# Editing a nanobody against a DUF427 domain-containing protein

The target is a DUF427 domain-containing protein from Rhodospirillales.

Target sequence: MTDESHRAEISMAGEPYVAKVAGVTVARSDRAMVLEEVYGEKSYPPVIYFPREDVAAESLQPTDHHSHCPIKGDASYFTVKADGEALENAAWTYPQPLPQAAAVKGYVAFYPDKVIVERA

Starting nanobody: EVQLLESGGGLVQPGGSLRLSCAASGRGFSLYNLAWFRQAPGKERELVSEIFWNGRTIYADSVKGRFTISRDNSKNTLYLQMNSLKPEDTAVYYCNADRLGLPEPENYWGQGTLVTVSS

The predicted pose of the binder on its target:
Amino acid sequence: MTDESHRAEISMAGEPYVAKVAGVTVARSDRAMVLEEVYGEKSYPPVIYFPREDVAAESLQPTDHHSHCPIKGDASYFTVKADGEALENAAWTYPQPLPQAAAVKGYVAFYPDKVIVERA
Amino acid sequence: EVQLLESGGGLVQPGGSLRLSCAASGRGFSLYNLAWFRQAPGKERELVSEIFWNGRTIYADSVKGRFTISRDNSKNTLYLQMNSLKPEDTAVYYCNADRLGLPEPENYWGQGTLVTVSS
């Protein structure tokens, strides 16, 4: 398996999405993007990315955690806060993404085991 | 993080059957691609079968028709039903959980369960 077989494909979701923590909406967007990552013939669950302006600013607290993806670039992370909950490093963004992730530059995505992301 | 624990290995005669289980701890089991790999002494680890998050399956040619992979997301458990076992199936069998799409790839392995097919 080579790096050419590792791809990210981005499209408009085409319908509204929300992100919720303990029933509290922390993001809602009509302009969400869907990122599908593929490695060879292996597919993976799609990830919903929200425009930063559609995420409640008070819900995101930057952390010092960072990571690197060879096709998406360097991720910065946030603790997601709502209604007395604080979910450490539960959201991420690519401020300067690599070309395959350019369409979600500055968008925010959430870990689905920590934050509920669903159609609105 | 995810911990994987295999069980169900043992000694079986050729032609026999075994059912392997892999119990997963942690959250998000339904979002992982899950696989069984095996490694016989002196050989490289090889894929036996994989079941994707959406239920699609693949099998190594050497086990098609004899092995069936399945998952039960409500029990956080992966299974491998092994029928018509041959001495060539003797190996340590490993459970694997794999996920991309997150900013850090996640790849977890169990410690393995030994299957011995011998008279």

Every structure and every effect on binding described here is best read as a sensible guess from a structure prediction model; none of it was measured.

## Valine in place of Pro103, tryptophan in place of Glu104

Problem: Residues are numbered straight along each chain. In the nanobody's third binding loop (CDR3), Pro103 lies against the target's Tyr77, Trp92 and Tyr111. Its neighbor Glu104 hydrogen-bonds to the target's His65 and Tyr77 and touches Ser67. The candidate puts valine in place of Pro103 and tryptophan in place of Glu104. How does it compare with the parent, here the starting design?

Solution: It comes out far behind in the prediction, so the parent stays. The whole pose shifts: Val103 now meets the target's His68, Trp104 meets Pro70, and the backbone hydrogen bonds from Gly101 to the target's Glu37 and Lys72 disappear. Probably tryptophan cannot stand in for a charged, hydrogen-bonding glutamate, though the pair of edits hides each one's share.

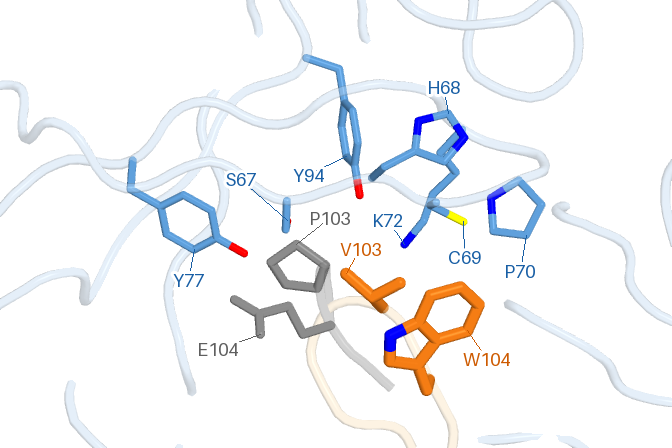
Valine in place of Pro103 and tryptophan in place of Glu104, near the target's His68, Pro70 and Tyr77, with old side chains gray, new ones orange and target residues blue. Throughout, dashed lines are the polar contacts of just the one model drawn; the discussion ignores those that don't recur across predictions.

## Asparagine in place of Gly101, valine in place of Leu102

Problem: Also in CDR3, Gly101 uses its backbone to hydrogen-bond with the target's Glu37 and Lys72. Leu102 makes a backbone hydrogen bond to Lys72, and its side chain rests on the target's Trp92 and Tyr111. What happens with asparagine in place of Gly101 and valine in place of Leu102?

Solution: The candidate comes out ahead in the prediction and becomes the parent, carrying both edits forward. Asn101 touches the target's Glu37 and Tyr44 and hydrogen-bonds to the backbone of Pro45, while Val102 keeps only Tyr111. Nearby, the nanobody's Arg99 gains a salt bridge with the target's Asp113. A likely contributor is the polar side chain that asparagine brings where glycine has none.

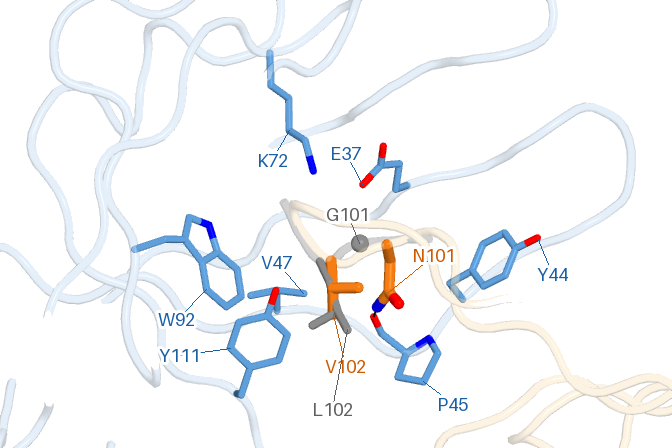
Asparagine in place of Gly101 and valine in place of Leu102, near the target's Glu37, Tyr44, Pro45 and Tyr111.

## Tyrosine in place of Ile58, phenylalanine in place of Glu104

Problem: Ile58, in the second loop (CDR2), has only a marginal contact with the target's Glu41. Glu104 hydrogen-bonds to the target's His65 and also touches Ser67. Would tyrosine in place of Ile58, together with phenylalanine in place of Glu104, help or hurt?

Solution: In the prediction it comes out far behind, and the parent is unchanged. Tyr58 finds no lasting contact, and Phe104 keeps Ser67 but not the hydrogen bond to His65. Asn101 also loses its hydrogen bond to the backbone of the target's Pro45. The probable reason is that phenylalanine has no polar group to replace what glutamate offered.

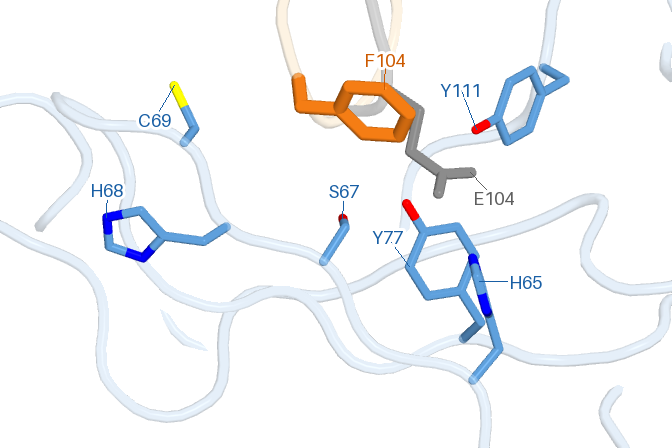
Phenylalanine in place of Glu104, near the target's His65, Ser67 and Tyr77.

## Histidine in place of Asn33, valine in place of Arg56

Problem: Asn33, in the first loop (CDR1), hydrogen-bonds to the backbone of the target's Ser43 and lies against Tyr44. Arg56, in CDR2, hydrogen-bonds to the backbone of the target's Glu41. The candidate has histidine in place of Asn33 and valine in place of Arg56. Where does it land?

Solution: Behind the parent in the prediction, plainly though not drastically, so neither edit is kept. His33 preserves both old contacts and adds the target's Lys42. Val56 touches nothing lastingly. The loss may come from position 56, since valine's side chain cannot hydrogen-bond, but the two edits were not separated.

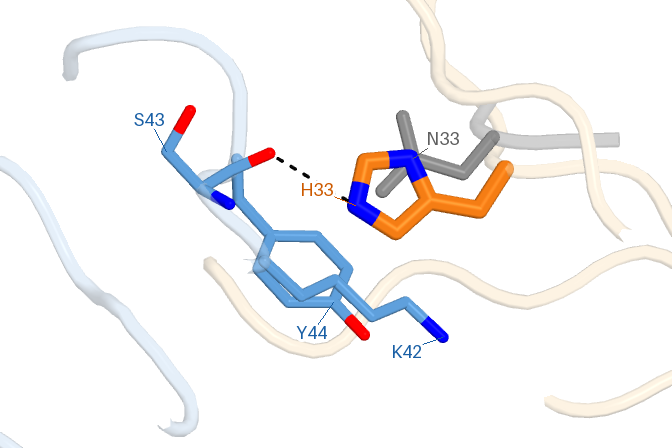
Histidine in place of Asn33, near the target's Lys42, Ser43 and Tyr44.

## Lysine in place of Arg27, proline in place of Ile58

Problem: Arg27 in CDR1 grazes the target's Asp113, and Ile58 in CDR2 grazes Glu41. What follows from lysine in place of Arg27 and proline in place of Ile58?

Solution: Almost nothing: the candidate comes out level with the parent in the prediction, and the parent stays. Neither Lys27 nor Pro58 holds a lasting contact. Small shifts occur elsewhere, with Leu100 reaching the target's His6 and Asn101 reaching Val47. Presumably these two side chains had little contact to lose.

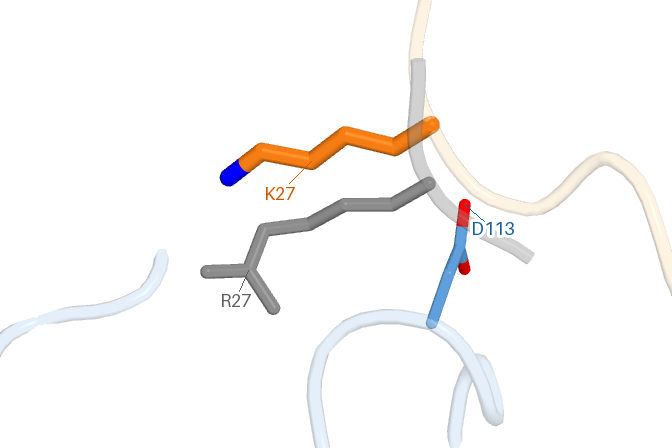
Lysine in place of Arg27, near the target's Asp113.

## Methionine in place of Leu31, lysine in place of Arg99

Problem: Leu31 in CDR1 sits against the target's Pro112 and Asp113. Arg99 in CDR3 forms a salt bridge with that same Asp113. The candidate places methionine at Leu31 and lysine at Arg99, the second edit preserving the positive charge. Is that enough to match the parent?

Solution: No. It comes out far behind in the prediction, and the parent remains. Met31 moves over to the target's Pro45, while Lys99 does keep the salt bridge. Nearby, Leu100 loses the target's Tyr39 and Asn101 loses its hydrogen bond to the backbone of Pro45. Since the charge pair survives, its loss cannot be the cause; the disturbed neighbors may be part of it.

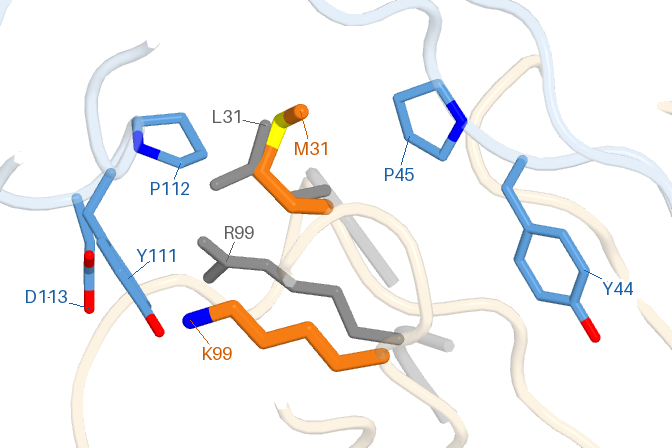
Methionine in place of Leu31 and lysine in place of Arg99, near the target's Pro45, Pro112 and Asp113.

## Lysine in place of Gly28, asparagine in place of Arg99

Problem: Gly28 in CDR1 just brushes the target's Asp113, and Arg99 holds its salt bridge to the same residue. How does a candidate fare with lysine in place of Gly28 and asparagine in place of Arg99?

Solution: The prediction puts it behind the parent, by a plain margin, and both edits are dropped. Lys28 makes no lasting contact. Asn99 has only faint contact with the target's Tyr44 and Pro45. A likely reason is that neutral asparagine cannot form a salt bridge with Asp113, and Lys28 does not supply one instead.

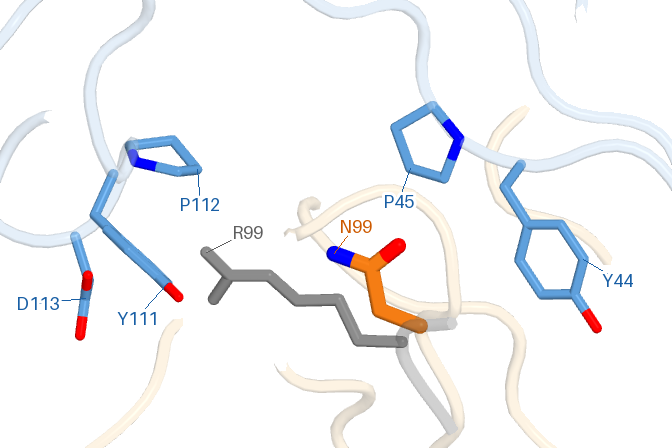
Asparagine in place of Arg99, near the target's Tyr44, Pro45 and Asp113.

## Leucine in place of Phe52, isoleucine in place of Leu100

Problem: Phe52 in CDR2 lies on the target's Glu41 and Lys42. Leu100 in CDR3 lies on the target's Tyr39 and Tyr44. Both edits swap one hydrophobic side chain for another: leucine in place of Phe52 and isoleucine in place of Leu100. Does the swap matter?

Solution: It does; the candidate comes out ahead in the prediction and is the new parent, with both edits retained. Leu52 keeps Lys42 but not Glu41. Ile100 keeps both tyrosines and adds the target's His6, while Pro103 gains Ala75 and Asn101 gains Val47. Isoleucine, equal in size to leucine but branched differently, may simply suit this patch better.

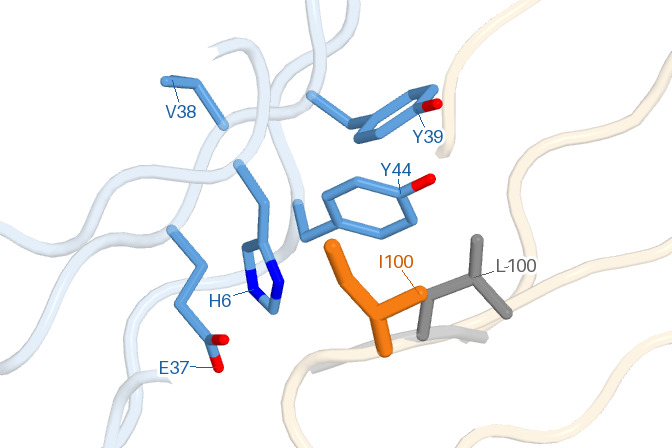
Isoleucine in place of Leu100, near the target's His6, Tyr39 and Tyr44.

## Glutamate in place of Gly28, glycine in place of Glu50

Problem: Glu50 in CDR2 forms a salt bridge with the target's Lys42, and Gly28 in CDR1 grazes Asp113. The candidate has glutamate in place of Gly28 and glycine in place of Glu50. What does giving up the salt bridge cost?

Solution: Nothing visible: the candidate comes out about even with the parent in the prediction, and the parent stays. Neither new residue holds a lasting contact, though Arg27 picks up a salt bridge with the target's Asp113. Perhaps Glu50 is partly redundant, because the nanobody's Asp98 still pairs with Lys42.

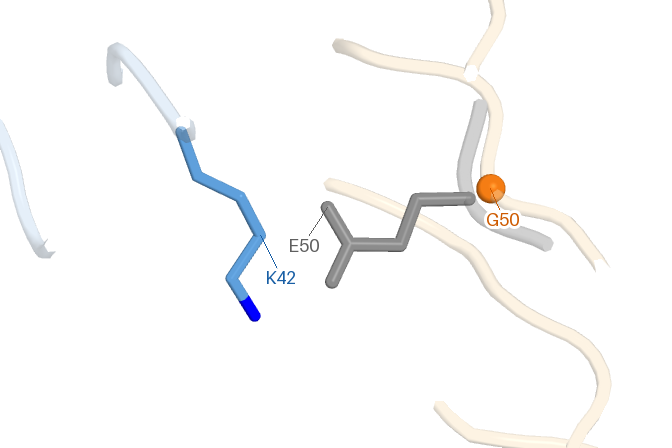
Glycine in place of Glu50, near the target's Lys42.

## Tyrosine in place of Arg27, leucine in place of Pro103

Problem: Arg27 has slight contact with the target's Asp113 and Lys114. Pro103 lies among the target's Ala75, Tyr77, Trp92 and Tyr111. What becomes of the interface with tyrosine in place of Arg27 and leucine in place of Pro103?

Solution: The candidate comes out far behind in the prediction, leaving the parent in place. Tyr27 makes no lasting contact. Leu103 keeps Tyr77 but exchanges the rest for the target's His65 and Asn89. Losing the aromatic faces of Trp92 and Tyr111 is a plausible part of the cost, although two edits changed at once.

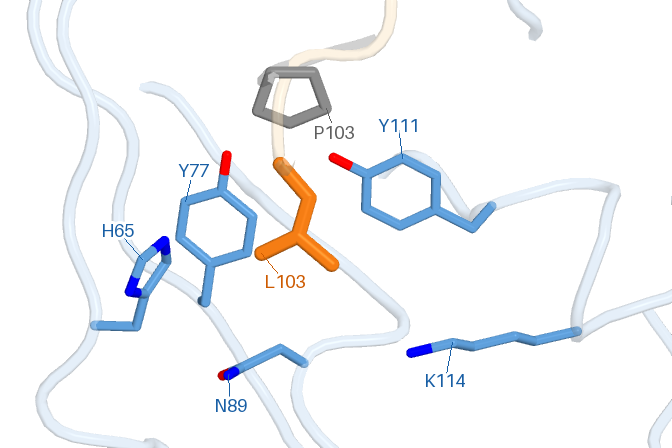
Leucine in place of Pro103, with the old binder laid onto the new pose, near the target's His65, Tyr77, Asn89 and Tyr111.

## Alanine in place of Glu50, glutamate in place of Asp98

Problem: Two acids face the target's Lys42. Glu50 forms a salt bridge with it, and so does Asp98 in CDR3, which also hydrogen-bonds to and touches the target's Tyr44. The candidate puts alanine in place of Glu50 and glutamate in place of Asp98. Better, worse or the same?

Solution: Better: it comes out ahead in the prediction and becomes the parent, so both edits carry forward. Ala50 has only a trace of contact with Lys42. Glu98 repeats every contact Asp98 made. The contact changes do not explain the gain, nor show which edit brings it; they show only that one acid still pairs with Lys42.

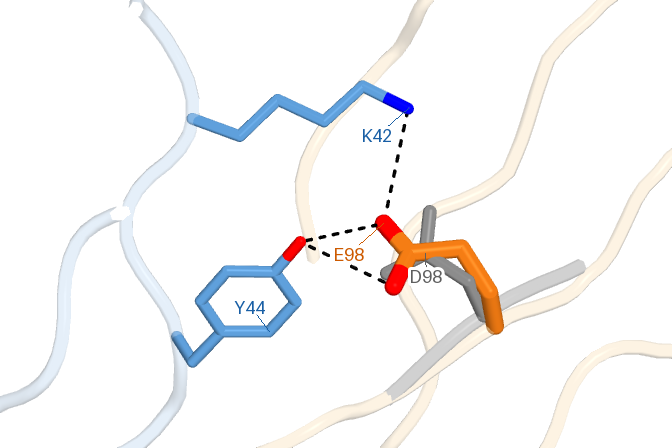
Glutamate in place of Asp98, near the target's Lys42 and Tyr44.

## Lysine in place of Leu52, valine in place of Ile100

Problem: Leu52 rests on the target's Lys42, and Ile100 on His6, Tyr39 and Tyr44. What is the effect of lysine in place of Leu52 and valine in place of Ile100?

Solution: The candidate comes out far behind in the prediction, and the parent holds. Lys52 hydrogen-bonds to the backbone of the target's Glu41, but Arg56 loses its own hydrogen bond there. Val100 retains only Tyr44. One likely problem is a second positive charge brought close to the target's Lys42.

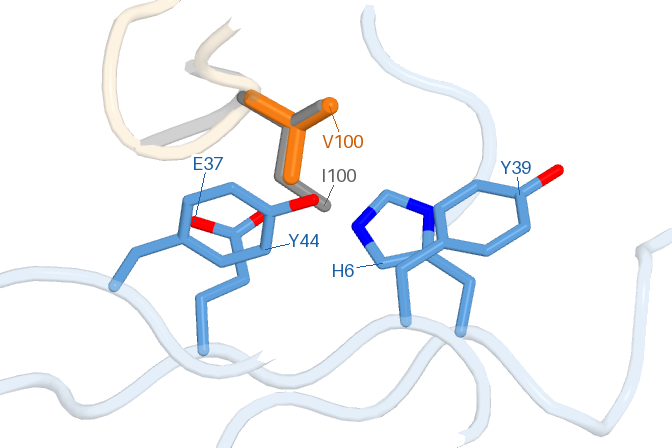
Valine in place of Ile100, near the target's His6, Tyr39 and Tyr44.

## Valine in place of Asn33, tyrosine in place of Pro103

Problem: Asn33 hydrogen-bonds to the backbone of the target's Ser43 and lies against Tyr44. Pro103 touches the target's Ala75, Tyr77, Trp92 and Tyr111. Can valine in place of Asn33 and tyrosine in place of Pro103 hold the same ground?

Solution: Not according to the prediction, where the candidate comes out far behind and the parent stays. The model does not settle on a trustworthy placement, so there are no new contacts to read. Valine's inability to replace asparagine's hydrogen bond may contribute.

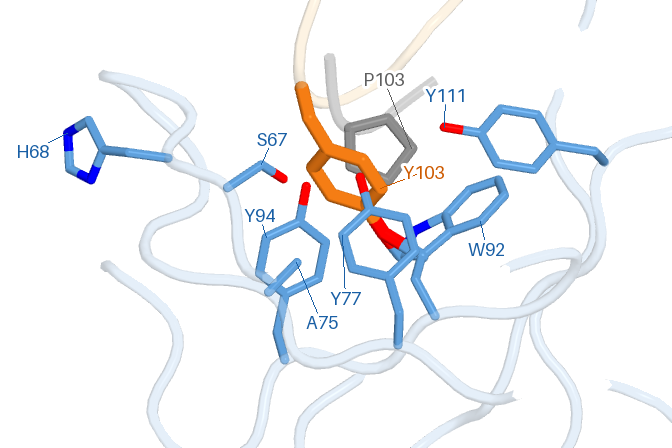
Tyrosine in place of Pro103, near the target's Ala75, Tyr77, Trp92 and Tyr111.

## Glycine in place of Tyr32, serine in place of Asn54

Problem: Tyr32 in CDR1 has a fleeting contact with the target's Asp113, and Asn54 in CDR2 has one with Ser43. How much changes with glycine in place of Tyr32 and serine in place of Asn54?

Solution: A great deal: the candidate comes out far behind in the prediction, and the parent is kept. Gly32 and Ser54 make no lasting contact, yet the neighboring Trp53 gains hydrogen bonds to the target's Ser43 and touches Pro46. The contacts do not account for so large a drop.

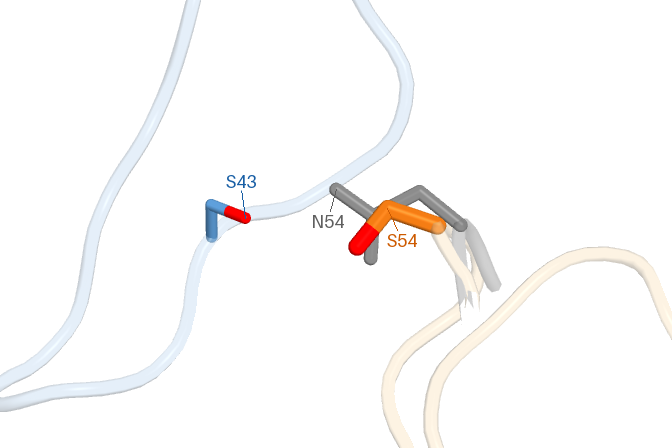
Serine in place of Asn54, near the target's Ser43.

## Tryptophan in place of Arg99, leucine in place of Ile100

Problem: Arg99 forms a salt bridge with the target's Asp113, and Ile100 touches His6, Tyr39 and Tyr44. The candidate has tryptophan in place of Arg99 and leucine in place of Ile100. Can a large aromatic ring do the arginine's job?

Solution: The candidate comes out far behind in the prediction, so the parent is unchanged. Trp99 covers the target's Tyr111, Pro112 and Asp113, but has no charge with which to form the salt bridge, a likely part of the loss. Leu100 keeps the two tyrosines and gives up His6.

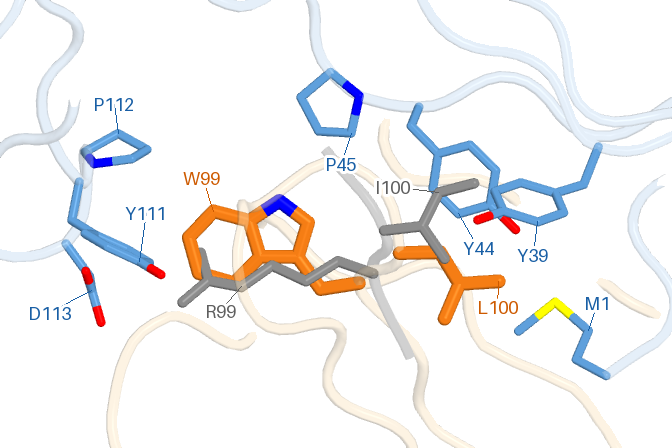
Tryptophan in place of Arg99 and leucine in place of Ile100, near the target's Tyr39, Tyr44, Pro112 and Asp113.

## Histidine in place of Arg56, isoleucine in place of Pro103

Problem: Arg56 hydrogen-bonds to the backbone of the target's Glu41, and Pro103 lies among Ala75, Tyr77, Trp92 and Tyr111. What does the prediction make of histidine in place of Arg56 and isoleucine in place of Pro103?

Solution: It places the candidate far behind, and the parent stands. His56 makes no lasting contact. Ile103 keeps the target's three aromatic residues and swaps Ala75 for Ser67, while Ile100 loses His6 and Tyr39. With most contacts at 103 intact, the missing Arg56 hydrogen bond may be part of the explanation.

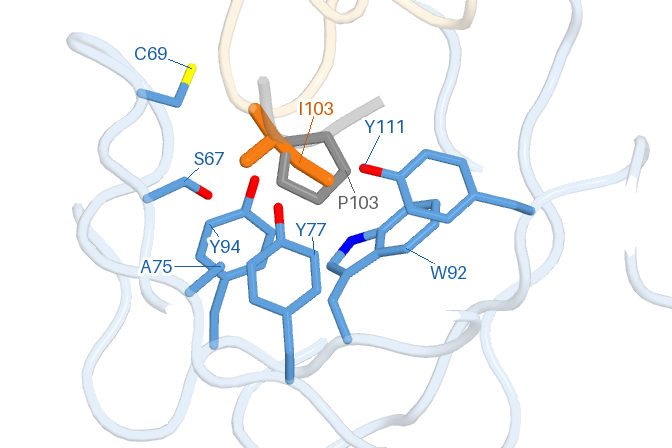
Isoleucine in place of Pro103, near the target's Ser67, Tyr77, Trp92 and Tyr111.

## The overall best

The last parent, the one with Ala50 and Glu98, is the best design. It also carries Leu52, Ile100, Asn101 and Val102, and it comes out far ahead of the starting design in the prediction.

Final design: EVQLLESGGGLVQPGGSLRLSCAASGRGFSLYNLAWFRQAPGKERELVSAILWNGRTIYADSVKGRFTISRDNSKNTLYLQMNSLKPEDTAVYYCNAERINVPEPENYWGQGTLVTVSS

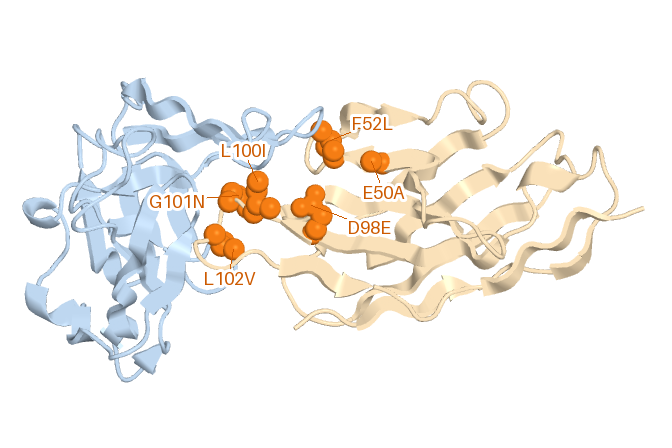
The whole final complex, with the target pale blue, the binder pale orange and the side chains that differ from the start shown as orange spheres.

## What this target wants from a binder

The predictions favor a CDR3 that carries most of the interface. Position 103 should stay proline, beside the target's Tyr77, Trp92 and Tyr111: valine, leucine, tyrosine and isoleucine all came out far behind, though always with a second edit. Position 100 favors isoleucine against His6, Tyr39 and Tyr44. Asparagine suits 101, and an acid suits 98, facing Lys42. Glutamate at 104 looks worth keeping for its hydrogen bond to His65, and arginine at 99 for Asp113; lysine kept that salt bridge, yet its candidate still fell far behind.

In the other loops, the predictions favor asparagine at 33, arginine at 56 and a hydrophobic side chain at 52. An acid at 50 seems dispensable, and changes at 27, 28 and 58 were tolerated in some pairings.

What to avoid, as far as paired edits can show, is bulky aromatics at 104, neutral residues at 99 and added positive charge near Lys42. A faint contact is no license to edit freely: changing Tyr32 and Asn54 together was costly for reasons the contacts do not reveal.